Q: The target is a Staphylococcus pathogenicity island protein: MKMNVKEPVLSQEHLDVWNVLNNSEAKYVTIKKLLTLLHKPASYKRKLNKIIYDLVVVHCFPIGSSNVSDARGYFIIKNQSDKDLAVITLHNFIEGNCRRLEAVKQIEF
The starting design is a 74-residue minibinder: YSEAMKRILRLLQDEDIQKVIEKLANYYADNPDISDDDFRKIFIAALNAKGVSDDDAEVLFQIFMDIWNIGDDD

Predicted complex (target, then binder):
């Protein structure tokens, strides 16, 4: 018997997260706000982040993320500016950690 | 791009590495009681098994955690 590994199915749980985000009056929605709107405890945060990952990566929903003070959280990508913000946010995590590694390796003591 | 950044970008685009990281993300999501420190050990060991150096695995772990904490801080 061959065991097939199925990709995550677009469940009601995924759609609930999408609907809350898509119906938000605020452009940027923090994790704390999403948990409140979903009526979920803080312990759900890891699952919520995985659901958003699935929505973007597996199901191609247009969700971006940003960590700057006036644009913190998740948002719907509606234009090129939104897309650019989402891309640069992820790029900066990669670059920042690579630069930090290189700097630490060069420390002399 | 630095040599470290080129190498990390190649790893992030590697299909086998992507599958390992996705399985690790599922594990992290499914086990809310595991500490981040214990998860780090599992993360690094899984990438070491695919031939990823300790240094590169640590960078990938920190990127993972940055992404997982996005939108969390005020």
Where do they meet?

A: The structures and binding changes here are all computed, with none confirmed by measurement. Binder helices 1 and 4 lie along a target helix bearing F93, I94, C98 and L101. Binder helix 2, the stretch after it and the C-terminal end meet a basic patch formed by target K45, R46 and K50. The starting design is our first baseline.

Q: Tell me plainly whether A29S, in helix 2, helps or harms binding.

A: Neither, really, as predicted. Alanine and serine both rest against target K50, and the added hydroxyl finds no new partner. The baseline keeps A29.

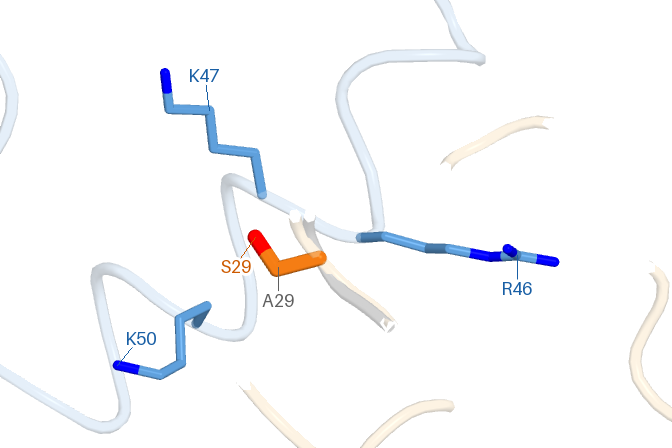
A29S with target R46, K47 and K50, showing the old side chain in gray, the new one in orange and target residues in blue. Only one of the repeated predictions is pictured each time, with dashes for its possible hydrogen bonds; only those that persist from model to model count as bonds in the text.

Q: What is your best estimate for I70V, at the end of helix 4?

A: It strengthens binding, by this prediction. Isoleucine sits among target S65, S66, Y74 and F93. Valine, one carbon smaller, keeps those neighbors and adds target N67, while binder W68 gains contact with target R46. The smaller branched side chain may let this end of the helix settle closer. This mutant becomes the baseline.

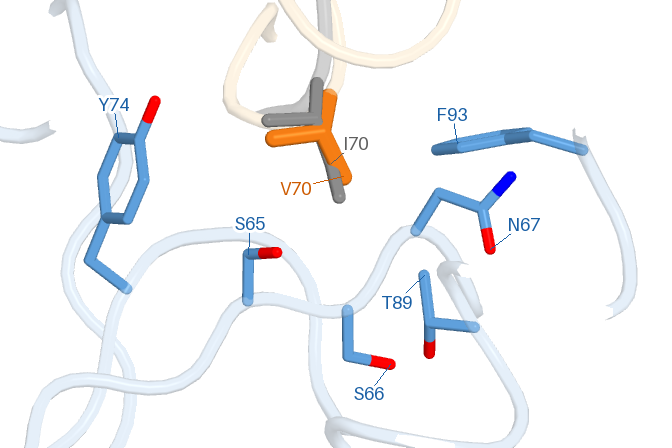
I70V with target S65, S66, N67, Y74 and F93.

Q: Does K23R, in helix 2, weaken or strengthen binding?

A: Neither; predicted binding is steady. The charge stays positive, and neither side chain has a lasting contact with the target. K23 stays.

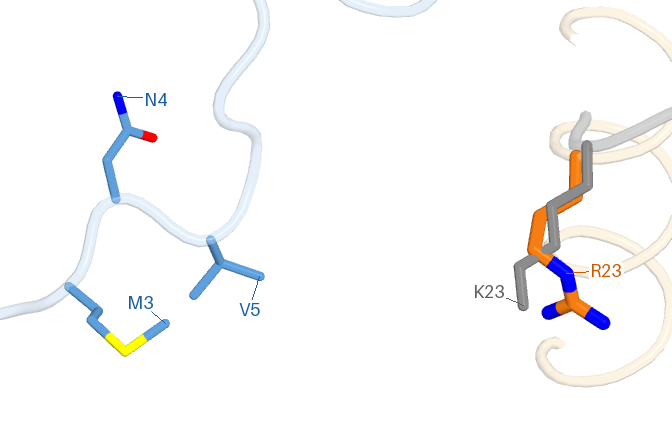
K23R with target M3, N4 and V5.

Q: Does V20W, in the same helix, help or harm?

A: Neither, according to the prediction. Tryptophan offers much more hydrophobic surface than valine, but neither engages the target from here, so the baseline is unchanged.

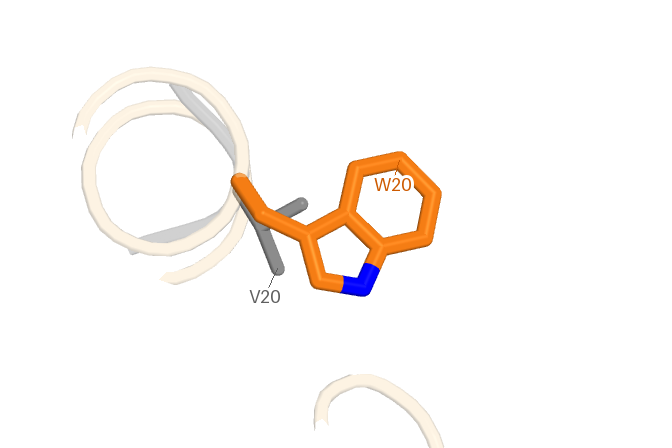
V20W, with no target residue close enough to be drawn.

Q: Would you expect D72E, in the tail, to strengthen, weaken or preserve binding?

A: It is expected to preserve it. Both acids form a salt bridge with target K45, and the longer glutamate also lies against that lysine. Elsewhere, binder R7 is no longer near the like charge of target K105, without evident benefit. D72 stays.

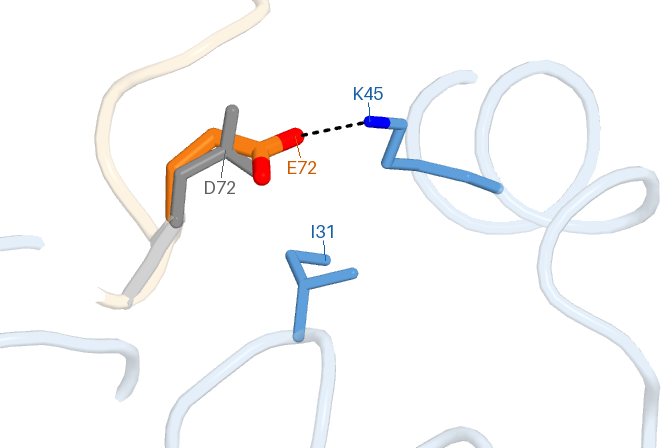
D72E with target I31 and K45.

Q: Is binding weaker or stronger with N26D, in helix 2?

A: It is computed to be about the same. Asparagine's hydrogen bond to target K50 becomes a salt bridge, and binder R7 again parts from target K105. An exposed charge pair competes with water, which may be why it offers little over the hydrogen bond. This mutant does not replace the baseline.

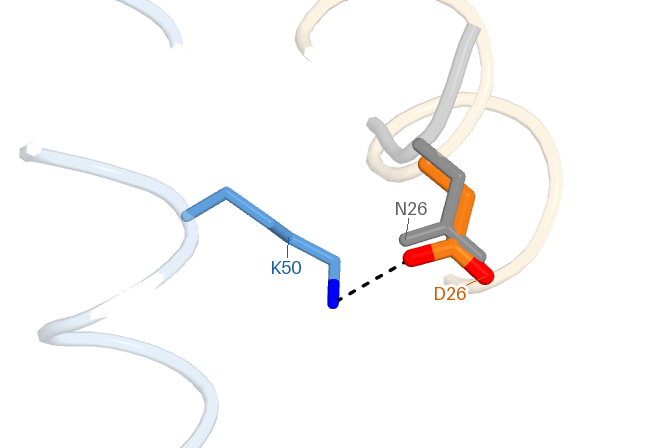
N26D with target K50.

Q: Plainly, does Y1G at the N-terminus help or harm?

A: Neither, in the prediction. Tyrosine only grazes target H91, and glycine only grazes target E102, so the ring seems to contribute little. Binder M5 also loses contact with target C98 at no clear cost. Y1 stays.

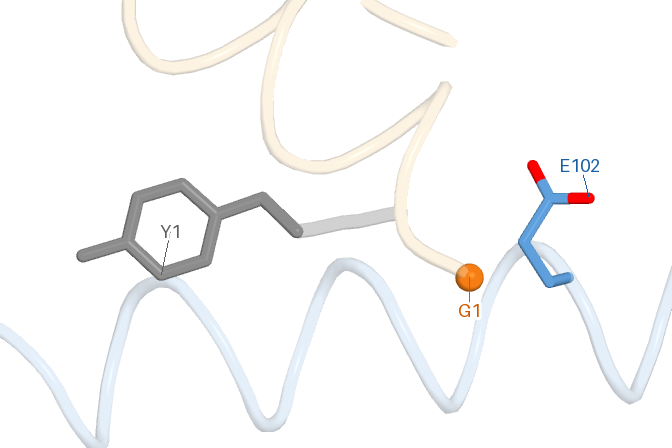
Y1G with target E102, the old binder laid onto the new pose.

Q: What is your estimate for K19L, in helix 2?

A: Modelled binding is preserved. Lysine has no settled partner on the target, whereas leucine reaches target V5. That hydrophobic contact, away from the main site, apparently adds too little to matter, and K19 stays.

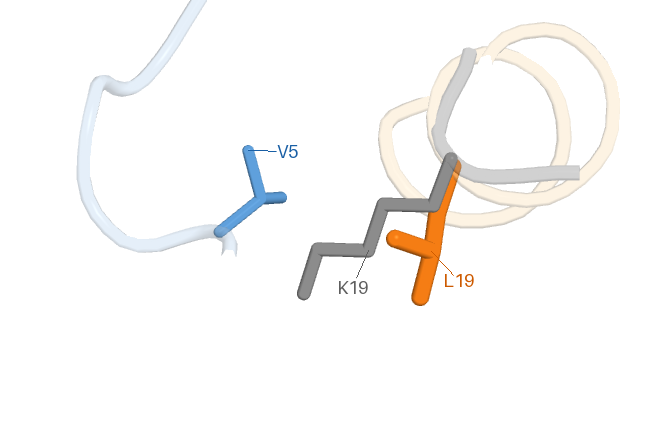
K19L with target V5.

Q: Does A25R, further along that helix, weaken or strengthen binding?

A: It strengthens predicted binding. Alanine touches only target K50. Arginine keeps that contact and extends to target Y53, lying against it and forming a hydrogen bond. Its long aliphatic stem and polar tip plausibly suit a tyrosine well enough to offset the nearby lysine's like charge. Binder S2 also gains a hydrogen bond to target E102. A25R joins I70V in the baseline.

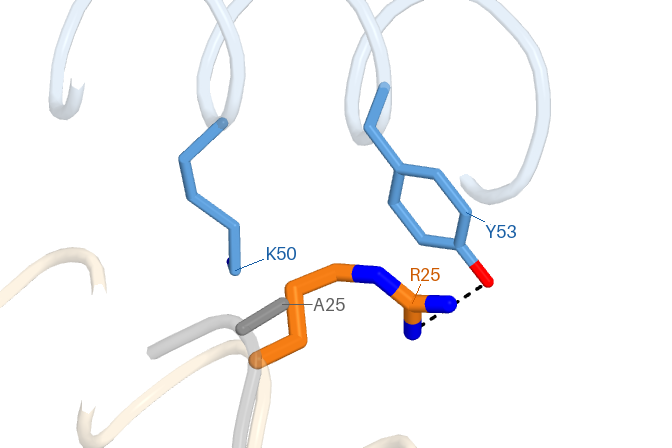
A25R with target K50 and Y53.

Q: Tell me whether M5E, in helix 1, helps or harms.

A: It harms, the prediction says. Methionine spreads across target H91, I94, E95 and C98, while glutamate keeps only E95 and C98. The likely cost is lost nonpolar packing, together with a negative charge placed beside the target's acidic E95. M5 stays.

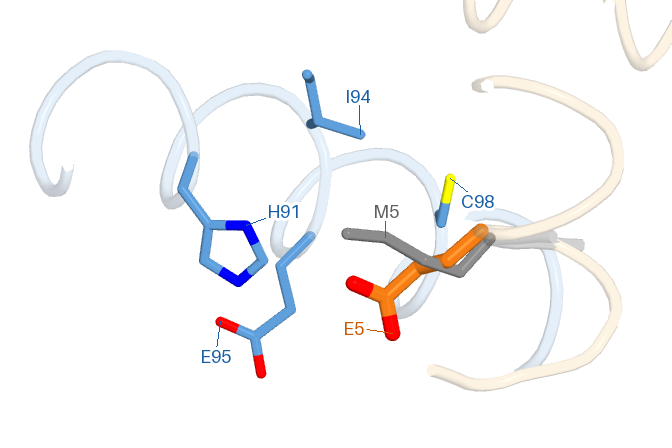
M5E with target H91, I94, E95 and C98.

Q: Could you estimate whether W68F, in helix 4, strengthens, weakens or preserves binding?

A: Strengthens, by the computed estimate. Tryptophan contacts target R46, N49 and K50, with a backbone hydrogen bond to N49. Phenylalanine gives up that bond and sits against target K45, R46 and N49. Meanwhile, the backbone of binder G71 gains a hydrogen bond to target N67. Binder R25 loses its hydrogen bond to target Y53, and binder N26 now leans on target K50 instead of bonding to it. Given those lost bonds, the advantage may lie in how the smaller ring fits along the lysine and arginine stems. W68F is carried forward.

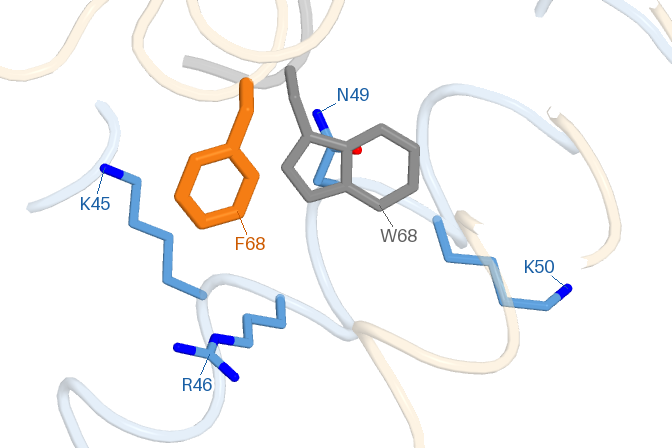
W68F with target K45, R46, N49 and K50.

Q: Does I67V, next door, weaken or strengthen binding?

A: Neither; it is predicted to hold steady. Isoleucine touches target L90 and F93, and the shorter valine reaches only F93. Binder E22 picks up packing and a hydrogen bond with target Y53, which may compensate. The baseline keeps I67.

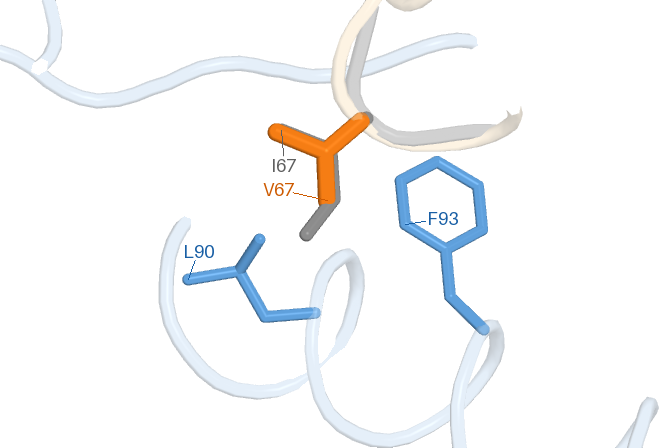
I67V with target L90 and F93.

Q: Does V70L help or harm?

A: It harms modelled binding. Leucine retains valine's contacts with target S65, S66 and F93 but loses Y74, and binder G71 loses its backbone hydrogen bond to target N67. Since valine outperforms both isoleucine and leucine, this niche probably favors a compact side chain. V70 stays.

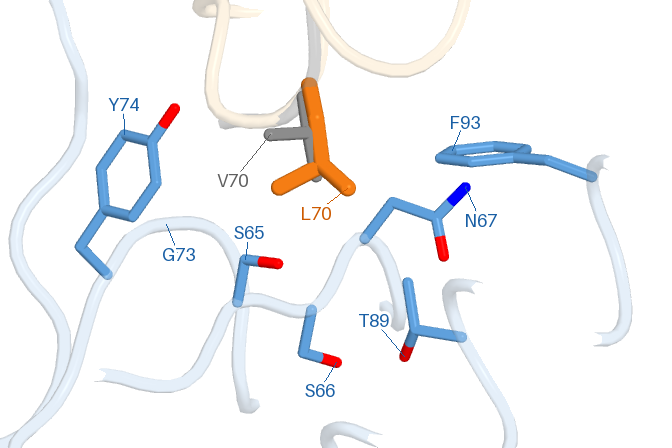
V70L with target S65, S66, N67, Y74 and F93.

Q: What would you estimate for A29Q?

A: It weakens binding, by this prediction. Glutamine adds target K47 to alanine's contact with K50. Binder E22 gains a hydrogen bond to target Y53 but nears the like charge of target D54. Binder N26 trades packing for a hydrogen bond with target K50, and binder G71 loses its bond to target N67. With serine tolerated here, the extra length may be nudging the binder out of position. A29 stays.

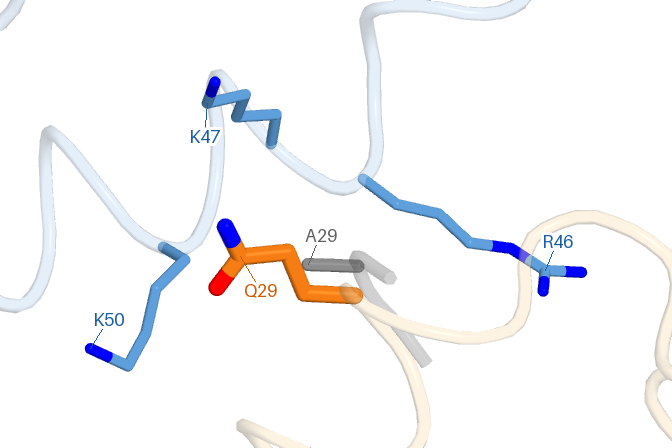
A29Q with target R46, K47 and K50.

Q: Does R7K + I8L, in helix 1, weaken or strengthen binding?

A: It is predicted to weaken it. R7 just brushes target L101, and lysine has no consistent target contact. Leucine at position 8 touches target C98 as isoleucine does, and binder Y1 gains contact with target H91. These small shifts don't explain the decline, and neither mutation can be blamed alone. Both are dropped.

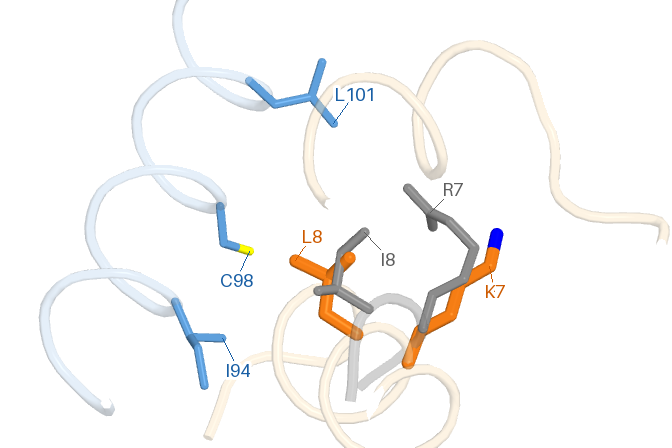
R7K + I8L with target I94, C98 and L101.

Q: Tell me plainly whether N26D + G71A, in helix 2 and the tail, helps or harms.

A: It helps, as computed. D26 keeps asparagine's packing against target K50 and adds a salt bridge. A71 keeps glycine's backbone-to-backbone hydrogen bond with target I31, loses the bond to target N67, and now nestles against target G73 and Y74. Binder E22 gains packing and a hydrogen bond with target Y53, and binder D73 bonds to the backbone of target K32.

The added methyl may fill a small space and steady the tail. N26D alone is neutral, which points toward G71A, but that comparison uses an earlier baseline, so the credit stays with the pair. Both are carried forward.

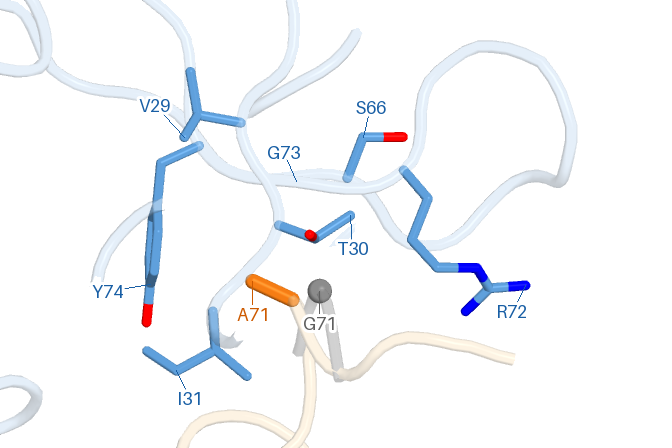
G71A with target I31, S66, R72, G73 and Y74.

Q: Which design is best overall?

A: The one carrying A25R + N26D + W68F + I70V + G71A: YSEAMKRILRLLQDEDIQKVIEKLRDYYADNPDISDDDFRKIFIAALNAKGVSDDDAEVLFQIFMDIFNVADDD
It is predicted to bind far better than the starting design, and its interface is modelled with confidence.

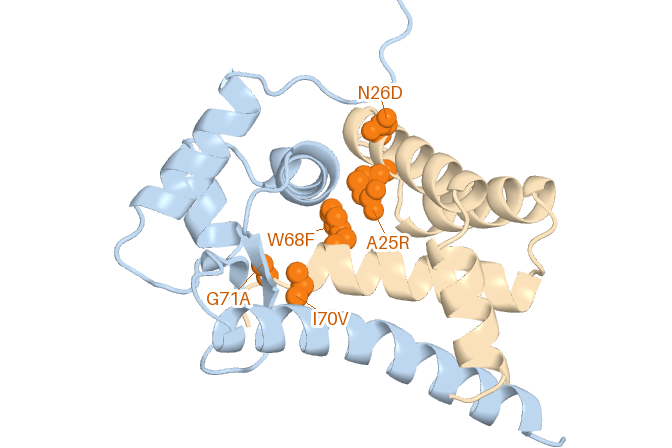
The whole final complex, with the target pale blue, the binder pale orange and the side chains that differ from the start as orange spheres.

Q: So what does this target want from a binder?

A: The predictions favor a nonpolar face against the target helix running from L90 to L101. Binder M5, I8, L9, L12, V59, I63 and I67 supply it, with valine tolerated at 67. At its edges, binder D66 hydrogen-bonds to target N97 and binder D55 pairs with target K105.

At the basic patch, the favored design combines acids with packing. Binder D26, D36 and D72 pair with target K50, R46 and K45 respectively, and the backbone of binder N31, P32 and I34 also holds target R46. Phenylalanine is preferred to tryptophan at binder position 68, arginine at 25 reaches target Y53, and position 29 does best small.

Near target Y74, the predictions favor compact nonpolar side chains: valine at binder position 70 and, in company with D26, alanine at 71.

They disfavor glutamate at binder position 5, glutamine at 29, the larger isoleucine or leucine at 70, and R7K + I8L together. The mutations at peripheral binder positions 1, 19, 20 and 23 bring no predicted gain.